# Reading the binding surface of DNA polymerase III chi, one antibody change at a time

The surface covered here has two characters: an acidic helix ending in an exposed tryptophan, and beside it a greasy loop and strand rich in proline, with a phenylalanine in the middle. It belongs to the chi subunit of DNA polymerase III from Idiomarina, the subunit that in well-studied bacteria links the replication machinery to single-stranded DNA-binding protein. The binder is an antibody Fv. The structures are computed models, and every effect on binding reported below comes from a computed interface score, not from an experiment.

Target sequence: MPSATFFLVQTTDEDEKNNLICDKIADLFRQYRKLLVVCEDQQQAELFDELLWQRPADGFIPHALVGEALPNGAPVTLSWRQSEQQPRTGMALFNLASQVPEIAQRSQHIFDLVPAPEDEKAVARERYKHYRARGCQMRTEPLTAKHN

Starting binder, heavy-chain then light-chain: VH: EVQLQESGPSLVKPSQTLSLTCSVTGDSVTRKIWSWIRKFPGNKLEYMGYINLSGSTLYHPSLKSRISITRDTSKNQYYLQLNSVTTEDTATYYCASLSRGVWGAGTTVTVSS VL: DIVLTQSPATLSVTPGDSVSLSCRASQSIELGLHWYQQKSHESPRLLIKYADMLMSGIPSRFSGSGSGTDFTLSINSVETEDFGMYFCQQVGTDNITFGGGTKLEIK

Computed backbone of the complex, before any changes:
Amino acid sequence: MPSATFFLVQTTDEDEKNNLICDKIADLFRQYRKLLVVCEDQQQAELFDELLWQRPADGFIPHALVGEALPNGAPVTLSWRQSEQQPRTGMALFNLASQVPEIAQRSQHIFDLVPAPEDEKAVARERYKHYRARGCQMRTEPLTAKHN
Amino acid sequence: EVQLQESGPSLVKPSQTLSLTCSVTGDSVTRKIWSWIRKFPGNKLEYMGYINLSGSTLYHPSLKSRISITRDTSKNQYYLQLNSVTTEDTATYYCASLSRGVWGAGTTVTVSS
Amino acid sequence: DIVLTQSPATLSVTPGDSVSLSCRASQSIELGLHWYQQKSHESPRLLIKYADMLMSGIPSRFSGSGSGTDFTLSINSVETEDFGMYFCQQVGTDNITFGGGTKLEIK
């Protein structure tokens, strides 16, 4: 049975939000070993590609943009909604984009965000409905940092 | 397509300050971690330090007392300043985004009387 | 500081030979090793990230392997364009370091 977990974003500070996302990427990588992060656009994917060089401070996360690392891609692969590159299957999915990506239909472990602004929350409710309609086991928890 | 170009003097006298400029095109100087690396005669590479997206810097411990990396967002440039140079600072200096694997062509600086 | 030791210092080969270049780290860096090529009068060119991830646009005759402290760059059937310097770089700590290089030259 597939699962979908939403992390509640409790900050409006963009830098703080991005740092918490980097920490969560690291946690999910340690748990699932292979993680696909789908960003809204190429600019956001490149931002996280860069930020993961520095965070988490207690270790480097092997990562690359989709299409950069062949033949198997990086353990943490950064893609975006309209990328022409096909991501590998069999990865946990962390969706940062406004829409559910097509690869989600083949993902067993899906992670997503509930953003702080109310208009973005409405868009997130549509993603929640999509995962539930697919039969995913739904979970929600706060987006928090773990420093282990 | 990100491109990097180093510029500055090719000859610096001992005890002076070496100042180099990296001009960035195809991206913003505030969007990446931007590094300085040098290659000594004999092909030894040394990582010198970076300036990151927020403007924070990190320097190689052996250089920390005499290195400064800064940027100018209006010119889309970042800079290396190395104080109190000696002949041992003779090297080819590169600016780079290591995360993207993009390096400038390099500029050779000789420290000599 | 993590010391990266590359061997051999020079490797003389004929085009068509297959070769392996070694990089050994003084302590474990897990998968935090990159490989670069630098030809005369050129900028370093990133070949491989994180031990074995071949960069897009790099010929498939290049491959990387290893983890922990022992890493290998392999070139299957060397071509004339492959001659030059090869460096490893570790990214396992804030104090990024490079290996001393291996020169690949024509026999």

Numbering simply runs along each chain as shown, so it won't match the usual antibody schemes. In the starting model, the heavy-chain covered the target's helix: I33 and S99 hydrogen-bonded to E50, Y50 and N52 to Q54, and L98 packed against W53. The light-chain sat over the neighboring loops, with Y50 on P62 and H63, M53 on A69, A74 and P75, and K49 in a salt bridge with E68. "The parent sequence" below means the best design so far.

## The helix under heavy-chain H1 and H2

The first design combined heavy-chain I33F/Y50R/L53W. With these changes, the binder was predicted to rank far below the parent sequence, which stayed as it was. I33 in H1 had given a backbone hydrogen bond to the target's E50 and packed on E50 and Q54. Y50 in H2 had hydrogen-bonded to Q54, while L53, also in H2, only grazed L47, E50 and L51. The model couldn't place the new version reliably, so there are no new contacts to read. Two of the changes put large aromatic rings against the helix, and crowding is a reasonable guess, but the three effects can't be separated.

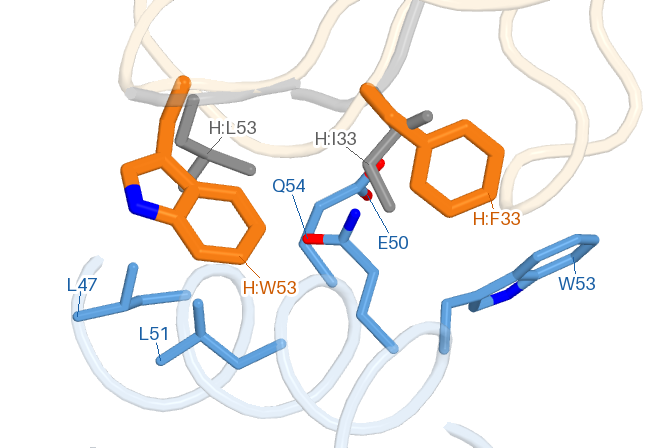
Close-up of heavy-chain I33F and L53W laid onto the earlier design's pose, with the old side chains gray, the new ones orange and target residues L47, E50, L51, W53 and Q54 blue. Only one of the repeated predictions is pictured each time, with dashes for its possible hydrogen bonds; some don't hold up in repeat predictions, and the text doesn't count them.

Next came heavy-chain K32H/N52D with light-chain E30D. This variant's affinity probably rose above that of the parent sequence, and all three changes were carried forward. In H1, K32 had packed on the target's E50; H32 did so too and added a hydrogen bond. In H2, D52 kept N52's hydrogen bond to Q54 and also packed against it. In L1, E30 had made no steady contact, whereas D30 rested on F60. Elsewhere, heavy-chain R31 gained a salt bridge with E46, while light-chain S56 lost a backbone hydrogen bond with E68. My inference is that these gains, spread over both chains, outweighed that loss. No single change can claim the credit.

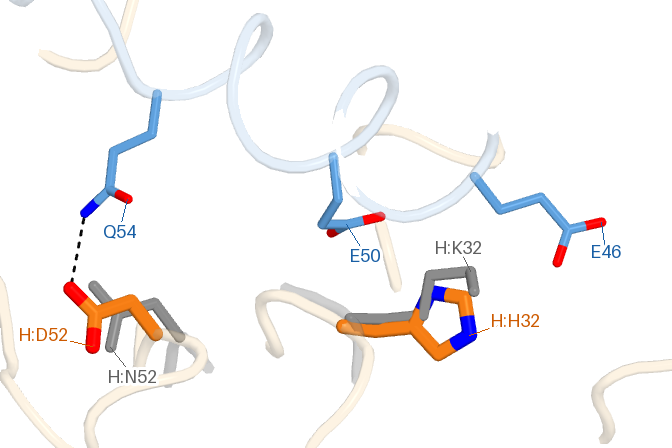
Close-up of heavy-chain K32H and N52D with target residues E46, E50 and Q54.

## The greasy patch under light-chain L2

Then light-chain Y50F/G92Y. A note on this pair: it was predicted to improve affinity for the target, and it became the new parent sequence. Y50, in L2, had packed on the target's F60 and P62; F50 covered those and reached W53 and H63 as well. In L3, G92 had little to offer beyond a light touch on G59, while Y92 packed on F60. K49 also regained its salt bridge with E68, although heavy-chain I33 and Y50 each gave up some packing on the helix. Phenylalanine lacks tyrosine's hydroxyl, which plausibly suits a patch this hydrophobic, but the two changes arrived together.

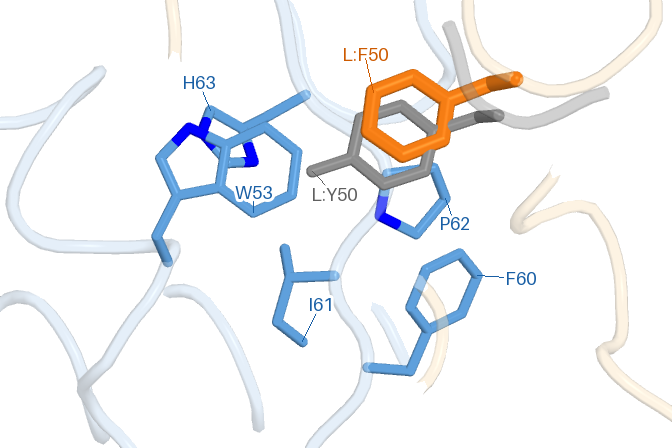
Close-up of light-chain Y50F with target residues W53, F60, I61, P62 and H63.

The following design carried heavy-chain L53F with light-chain F50W/L54Y. With them, the binder appeared, by prediction, to bind the target far less tightly, and the parent sequence was kept. Beforehand, heavy-chain L53 packed on the target's E50, light-chain F50 covered W53, F60, P62 and H63, and light-chain L54 shared a backbone hydrogen bond with L70. Again the model found no trustworthy placement. All three side chains became bulkier, so poor fit is a fair inference, though not one that singles out a culprit.

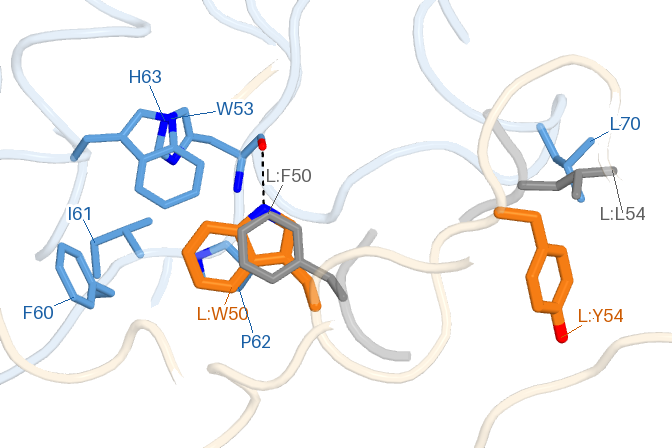
Close-up of light-chain F50W and L54Y with target residues W53, F60, I61, P62, H63 and L70.

Light-chain M53Y was tested by itself. Were the binder to take on this change, the predicted result would be a loss of binding, so it was not adopted. M53 is in L2, where it lay over the target's A69, G73, A74 and P75. Y53 stayed in the same area, giving up A74 and picking up P71. Those contacts are too similar to explain the result well. One possibility is that a rigid ring settles less easily among these small residues than a flexible methionine does.

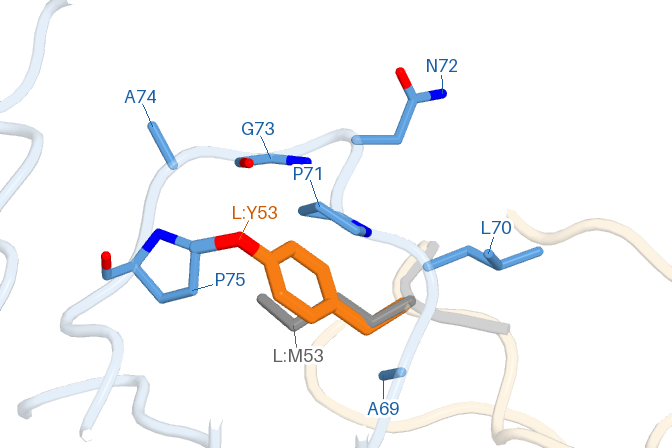
Close-up of light-chain M53Y with target residues A69, L70, P71, N72, G73, A74 and P75.

## W53 and the middle of the interface

Heavy-chain L98P was another lone change. The variant's predicted binding fell far short of the parent sequence, which was retained. L98, in H3, had packed against the target's W53, and P98 hardly made contact with it. The effect spread: heavy-chain Y50 lost its hydrogen bond to Q54, and L53 lost its packing on E50. A new contact between light-chain L31 and F60 didn't make up for this. Proline is smaller than leucine and restricts the backbone, which probably cost the loop its grip on the tryptophan.

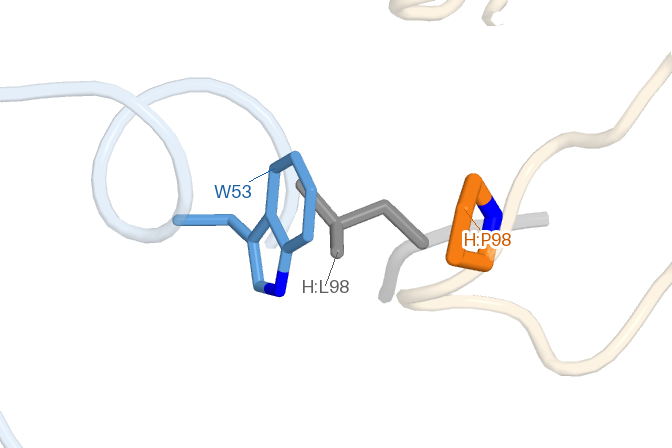
Close-up of heavy-chain L98P with target residue W53.

Heavy-chain I33R was paired with light-chain M55H. With both, the binder likely ranked far below the parent sequence, so neither was kept. At this stage, I33 gave its backbone hydrogen bond to the target's E50 and packed on W53 and Q54. R33 kept the backbone bond, still packed on W53 and hydrogen-bonded to W53's backbone through its side chain, but no longer packed on Q54. In L2, M55 had packed on E68, and H55 scarcely met it. Heavy-chain Y50 also lost its bond to Q54. Swapping greasy isoleucine for a long, charged side chain may have been costly here, but the contacts at position 33 alone don't account for so large a drop.

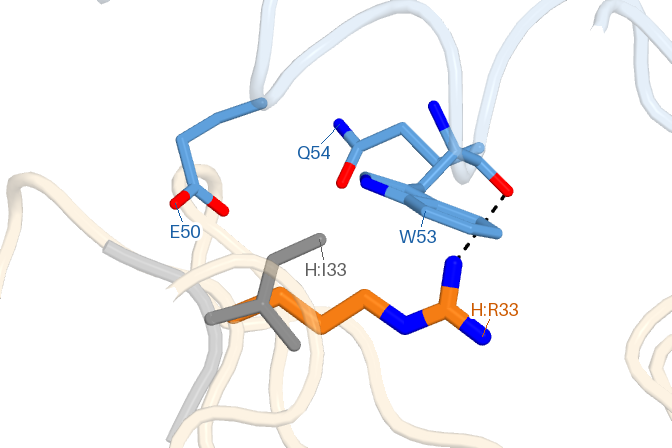
Close-up of heavy-chain I33R with target residues E50, W53 and Q54.

Heavy-chain Y50S came with light-chain L31Y. This variant's affinity probably sank far below that of the parent sequence, which was left unchanged. Y50 had been hydrogen-bonded to the target's Q54; S50 made no steady contact at all. In L1, Y31 did pack on F60, where L31 had only brushed it. However, heavy-chain D52 let go of Q54, and light-chain F50 came off W53. Serine is much smaller than tyrosine, so a gap beside the helix is a likely contributor, with the share due to L31Y unknown.

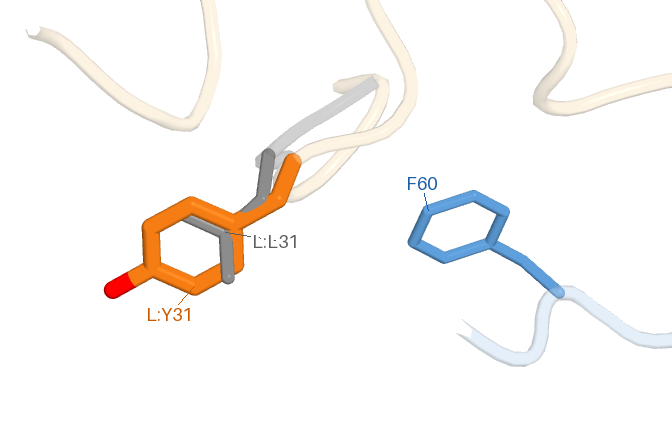
Close-up of light-chain L31Y with target residue F60.

## The loop from P56 to F60

Light-chain D94H was also made alone. A note on D94H: it was predicted to improve affinity for the target, and it was carried forward. D94, in L3, had barely met the target's W53. H94 packed on Q54, G59 and F60, and its side chain hydrogen-bonded to the backbone of P56. Around it, heavy-chain L98 now packed on F60, heavy-chain L53 gained a backbone hydrogen bond to Q54, and light-chain D30 formed a salt bridge with R33. Heavy-chain Y50 lost its hydrogen bond to Q54, so that bond was evidently not essential in the model. Histidine offers both a flat ring and polar nitrogens, a sensible match for a loop with an aromatic residue and exposed backbone.

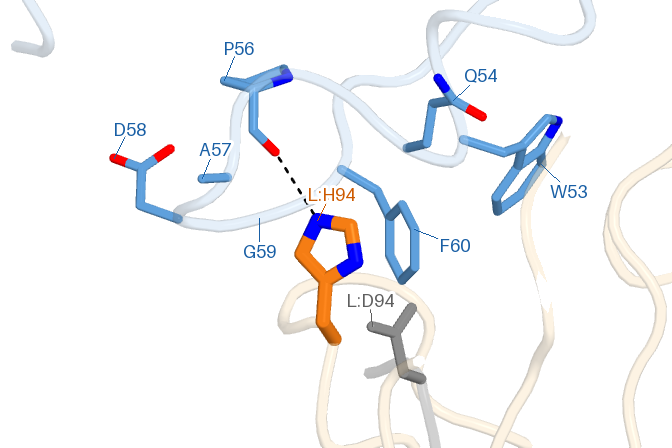
Close-up of light-chain D94H with target residues W53, Q54, P56, A57, D58, G59 and F60.

Next were heavy-chain H32R/S99H with light-chain F50Y. With these, the binder appeared, by prediction, to bind the target less tightly, and the parent sequence stood. R32 swapped H32's hydrogen bond to the target's E50 for a salt bridge with E46. In H3, S99 had hydrogen-bonded to E50 and packed on W53; H99 turned to D49 and H63 instead. In L2, Y50 kept F60, P62 and H63 within reach but lost the W53 packing that F50 had provided. New polar contacts probably didn't repay the weaker hold on the tryptophan, though three changes at once leave the blame shared.

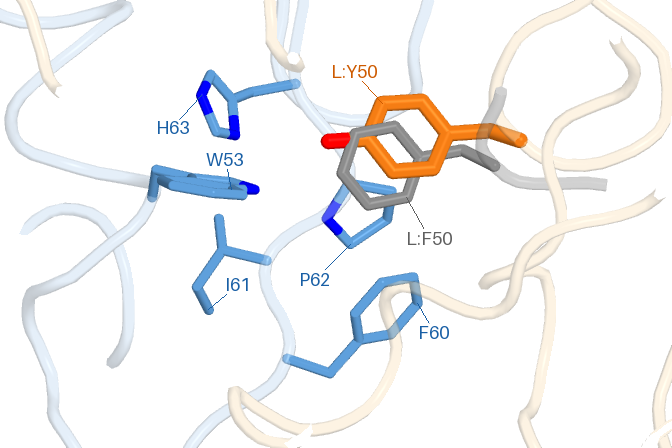
Close-up of light-chain F50Y with target residues W53, F60, I61, P62 and H63.

Heavy-chain Y50R was then joined with light-chain Y92D. Were the binder to take on both, the predicted result would be about no change in binding, and the parent sequence was kept. Heavy-chain Y50 was by now only skimming the target's W53 and Q54, and R50 did much the same with W53 and F60. In L3, Y92 shared a backbone hydrogen bond with F60, and D92 preserved it. That bond doesn't involve the side chain, which may be why so different a residue was tolerated.

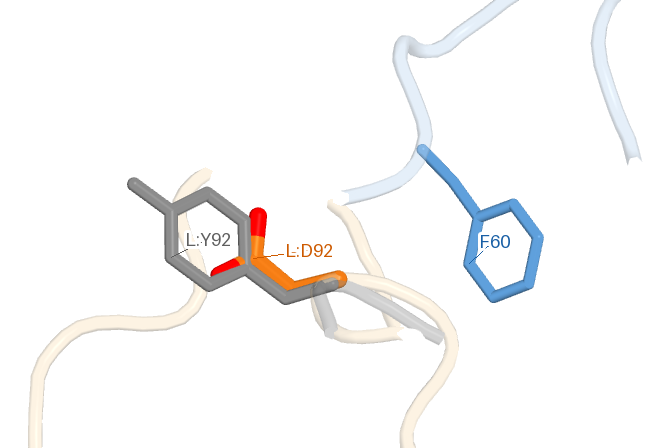
Close-up of light-chain Y92D with target residue F60.

Heavy-chain R31I and light-chain V91P were tried as a pair. The variant's predicted binding fell far short of the parent sequence, and neither change was adopted. In H1, R31 had only light contact with the target's E46 and E50. In L3, V91 packed on both W53 and F60. No dependable placement emerged from the model, so the contacts can't say what failed. Proline's restricted backbone, in a loop at the center of the interface, is one plausible cause.

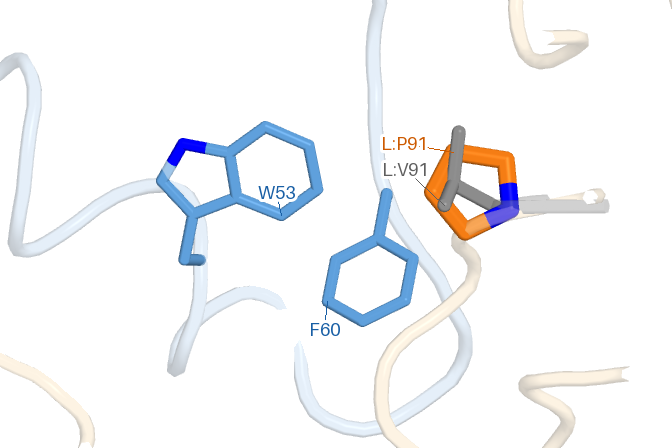
Close-up of light-chain V91P laid onto the earlier design's pose, with target residues W53 and F60.

## The acidic side of the helix

Heavy-chain H32K was combined with light-chain D52N. With this pair, the binder likely ranked alongside the parent sequence, which was not replaced. K32 still packed on the target's E50 but lost H32's hydrogen bond. In L2, position 52 stayed at the edge either way, lightly touching P71 as aspartate and L70 and P71 as asparagine. Heavy-chain R100 also picked up a salt bridge with E68. Lysine's positive charge next to a glutamate may have offset the missing hydrogen bond.

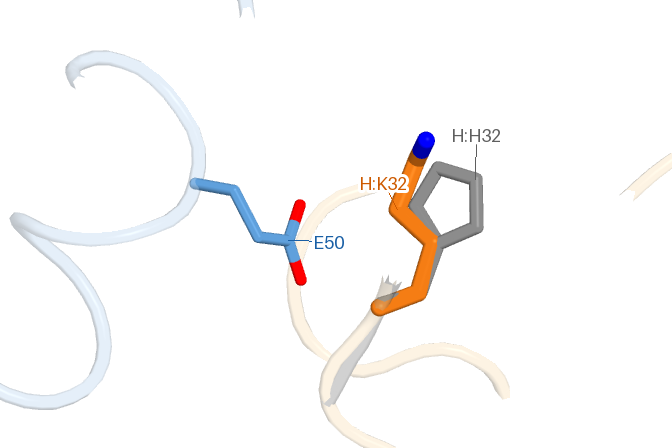
Close-up of heavy-chain H32K with target residue E50.

Heavy-chain S99K was made alone. This variant's affinity probably sank far below that of the parent sequence, so S99 stayed. On paper K99 looked well placed: it formed salt bridges with the target's D49 and E50 and still packed on W53. But heavy-chain I33 lost its backbone hydrogen bond to E50, light-chain K49 lost its salt bridge with E68, and light-chain F50 came away from H63. The likely reading is that a long side chain in a spot that held a small one disturbed its neighbors by more than its new charge pairs returned.

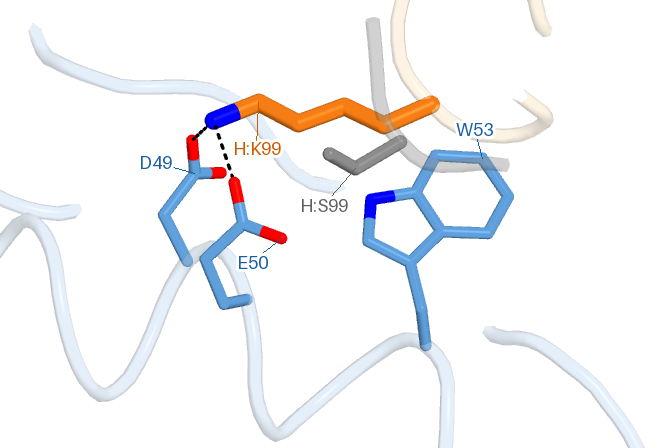
Close-up of heavy-chain S99K with target residues D49, E50 and W53.

## Where the two chains meet over W53 and F60

Another design joined heavy-chain S99H with light-chain F50Y/H94P. A note on this trio: it was predicted to weaken affinity for the target by a large margin, and the parent sequence held. H99 again bonded to the target's D49, this time still packing on W53, and Y50 again lost W53. In L3, P94 kept only a faint contact with A57, so H94's packing on Q54, G59 and F60 and its bond to P56 were gone. Proline has no side-chain group for that hydrogen bond, which probably contributed, but the three effects remain entangled.

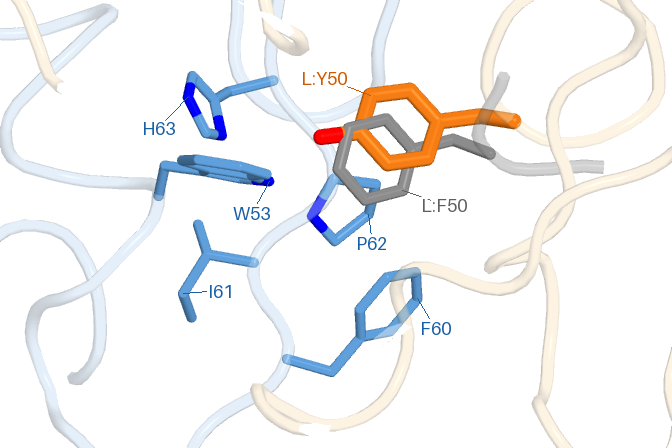
Close-up of light-chain F50Y with target residues W53, F60, I61, P62 and H63.

Heavy-chain L98W was paired with light-chain T93W. With both, the binder appeared, by prediction, to bind the target far less tightly, and neither was carried forward. L98 had packed on the target's W53 and F60; W98 held only W53. In L3, W93 made little more contact than T93 had. Meanwhile light-chain V91 lost F60, and H94 lost both Q54 and its bond to P56. Two large rings in a crowded center probably pushed better-fitting neighbors aside.

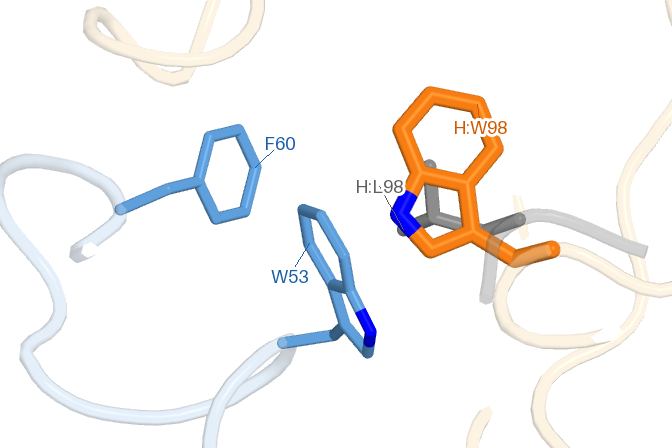
Close-up of heavy-chain L98W with target residues W53 and F60.

## The resulting binder and what this target wants

The best design overall was the one reached with light-chain D94H. It differs from the start by heavy-chain K32H/N52D and light-chain E30D/Y50F/G92Y/D94H, and it is predicted to bind far better than the starting binder.

Final binder, heavy-chain then light-chain: VH: EVQLQESGPSLVKPSQTLSLTCSVTGDSVTRHIWSWIRKFPGNKLEYMGYIDLSGSTLYHPSLKSRISITRDTSKNQYYLQLNSVTTEDTATYYCASLSRGVWGAGTTVTVSS VL: DIVLTQSPATLSVTPGDSVSLSCRASQSIDLGLHWYQQKSHESPRLLIKFADMLMSGIPSRFSGSGSGTDFTLSINSVETEDFGMYFCQQVYTHNITFGGGTKLEIK

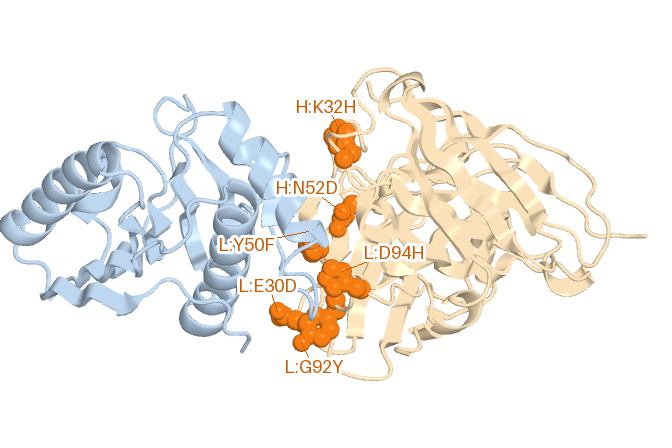
The whole final complex, with the target in pale blue, the binder in pale orange and the side chains that differ from the start as orange spheres.

The predictions favor a greasy, well-fitted center. Heavy-chain L98 and light-chain F50 and V91 all pack on the target's W53, and each replacement tried there scored worse, although only L98P was tested alone. Heavy-chain I33 and L53 also favor staying aliphatic, with the caveat that their replacements always came in company.

At the helix, heavy-chain position 99 favors a small polar residue such as serine: lysine alone was very costly despite its salt bridges, and histidine did poorly in both combinations. Position 32 seems content with histidine or lysine beside E50.

Over the loop, light-chain position 94 favors histidine, the clearest single gain, while M53 is better left as methionine than made tyrosine. Light-chain position 92 looks more forgiving, since its backbone makes the key bond.

What to avoid, then, is proline in the central loops, extra bulk around W53, and charge added for its own sake. On this surface, a new salt bridge was no guarantee of a better predicted binder.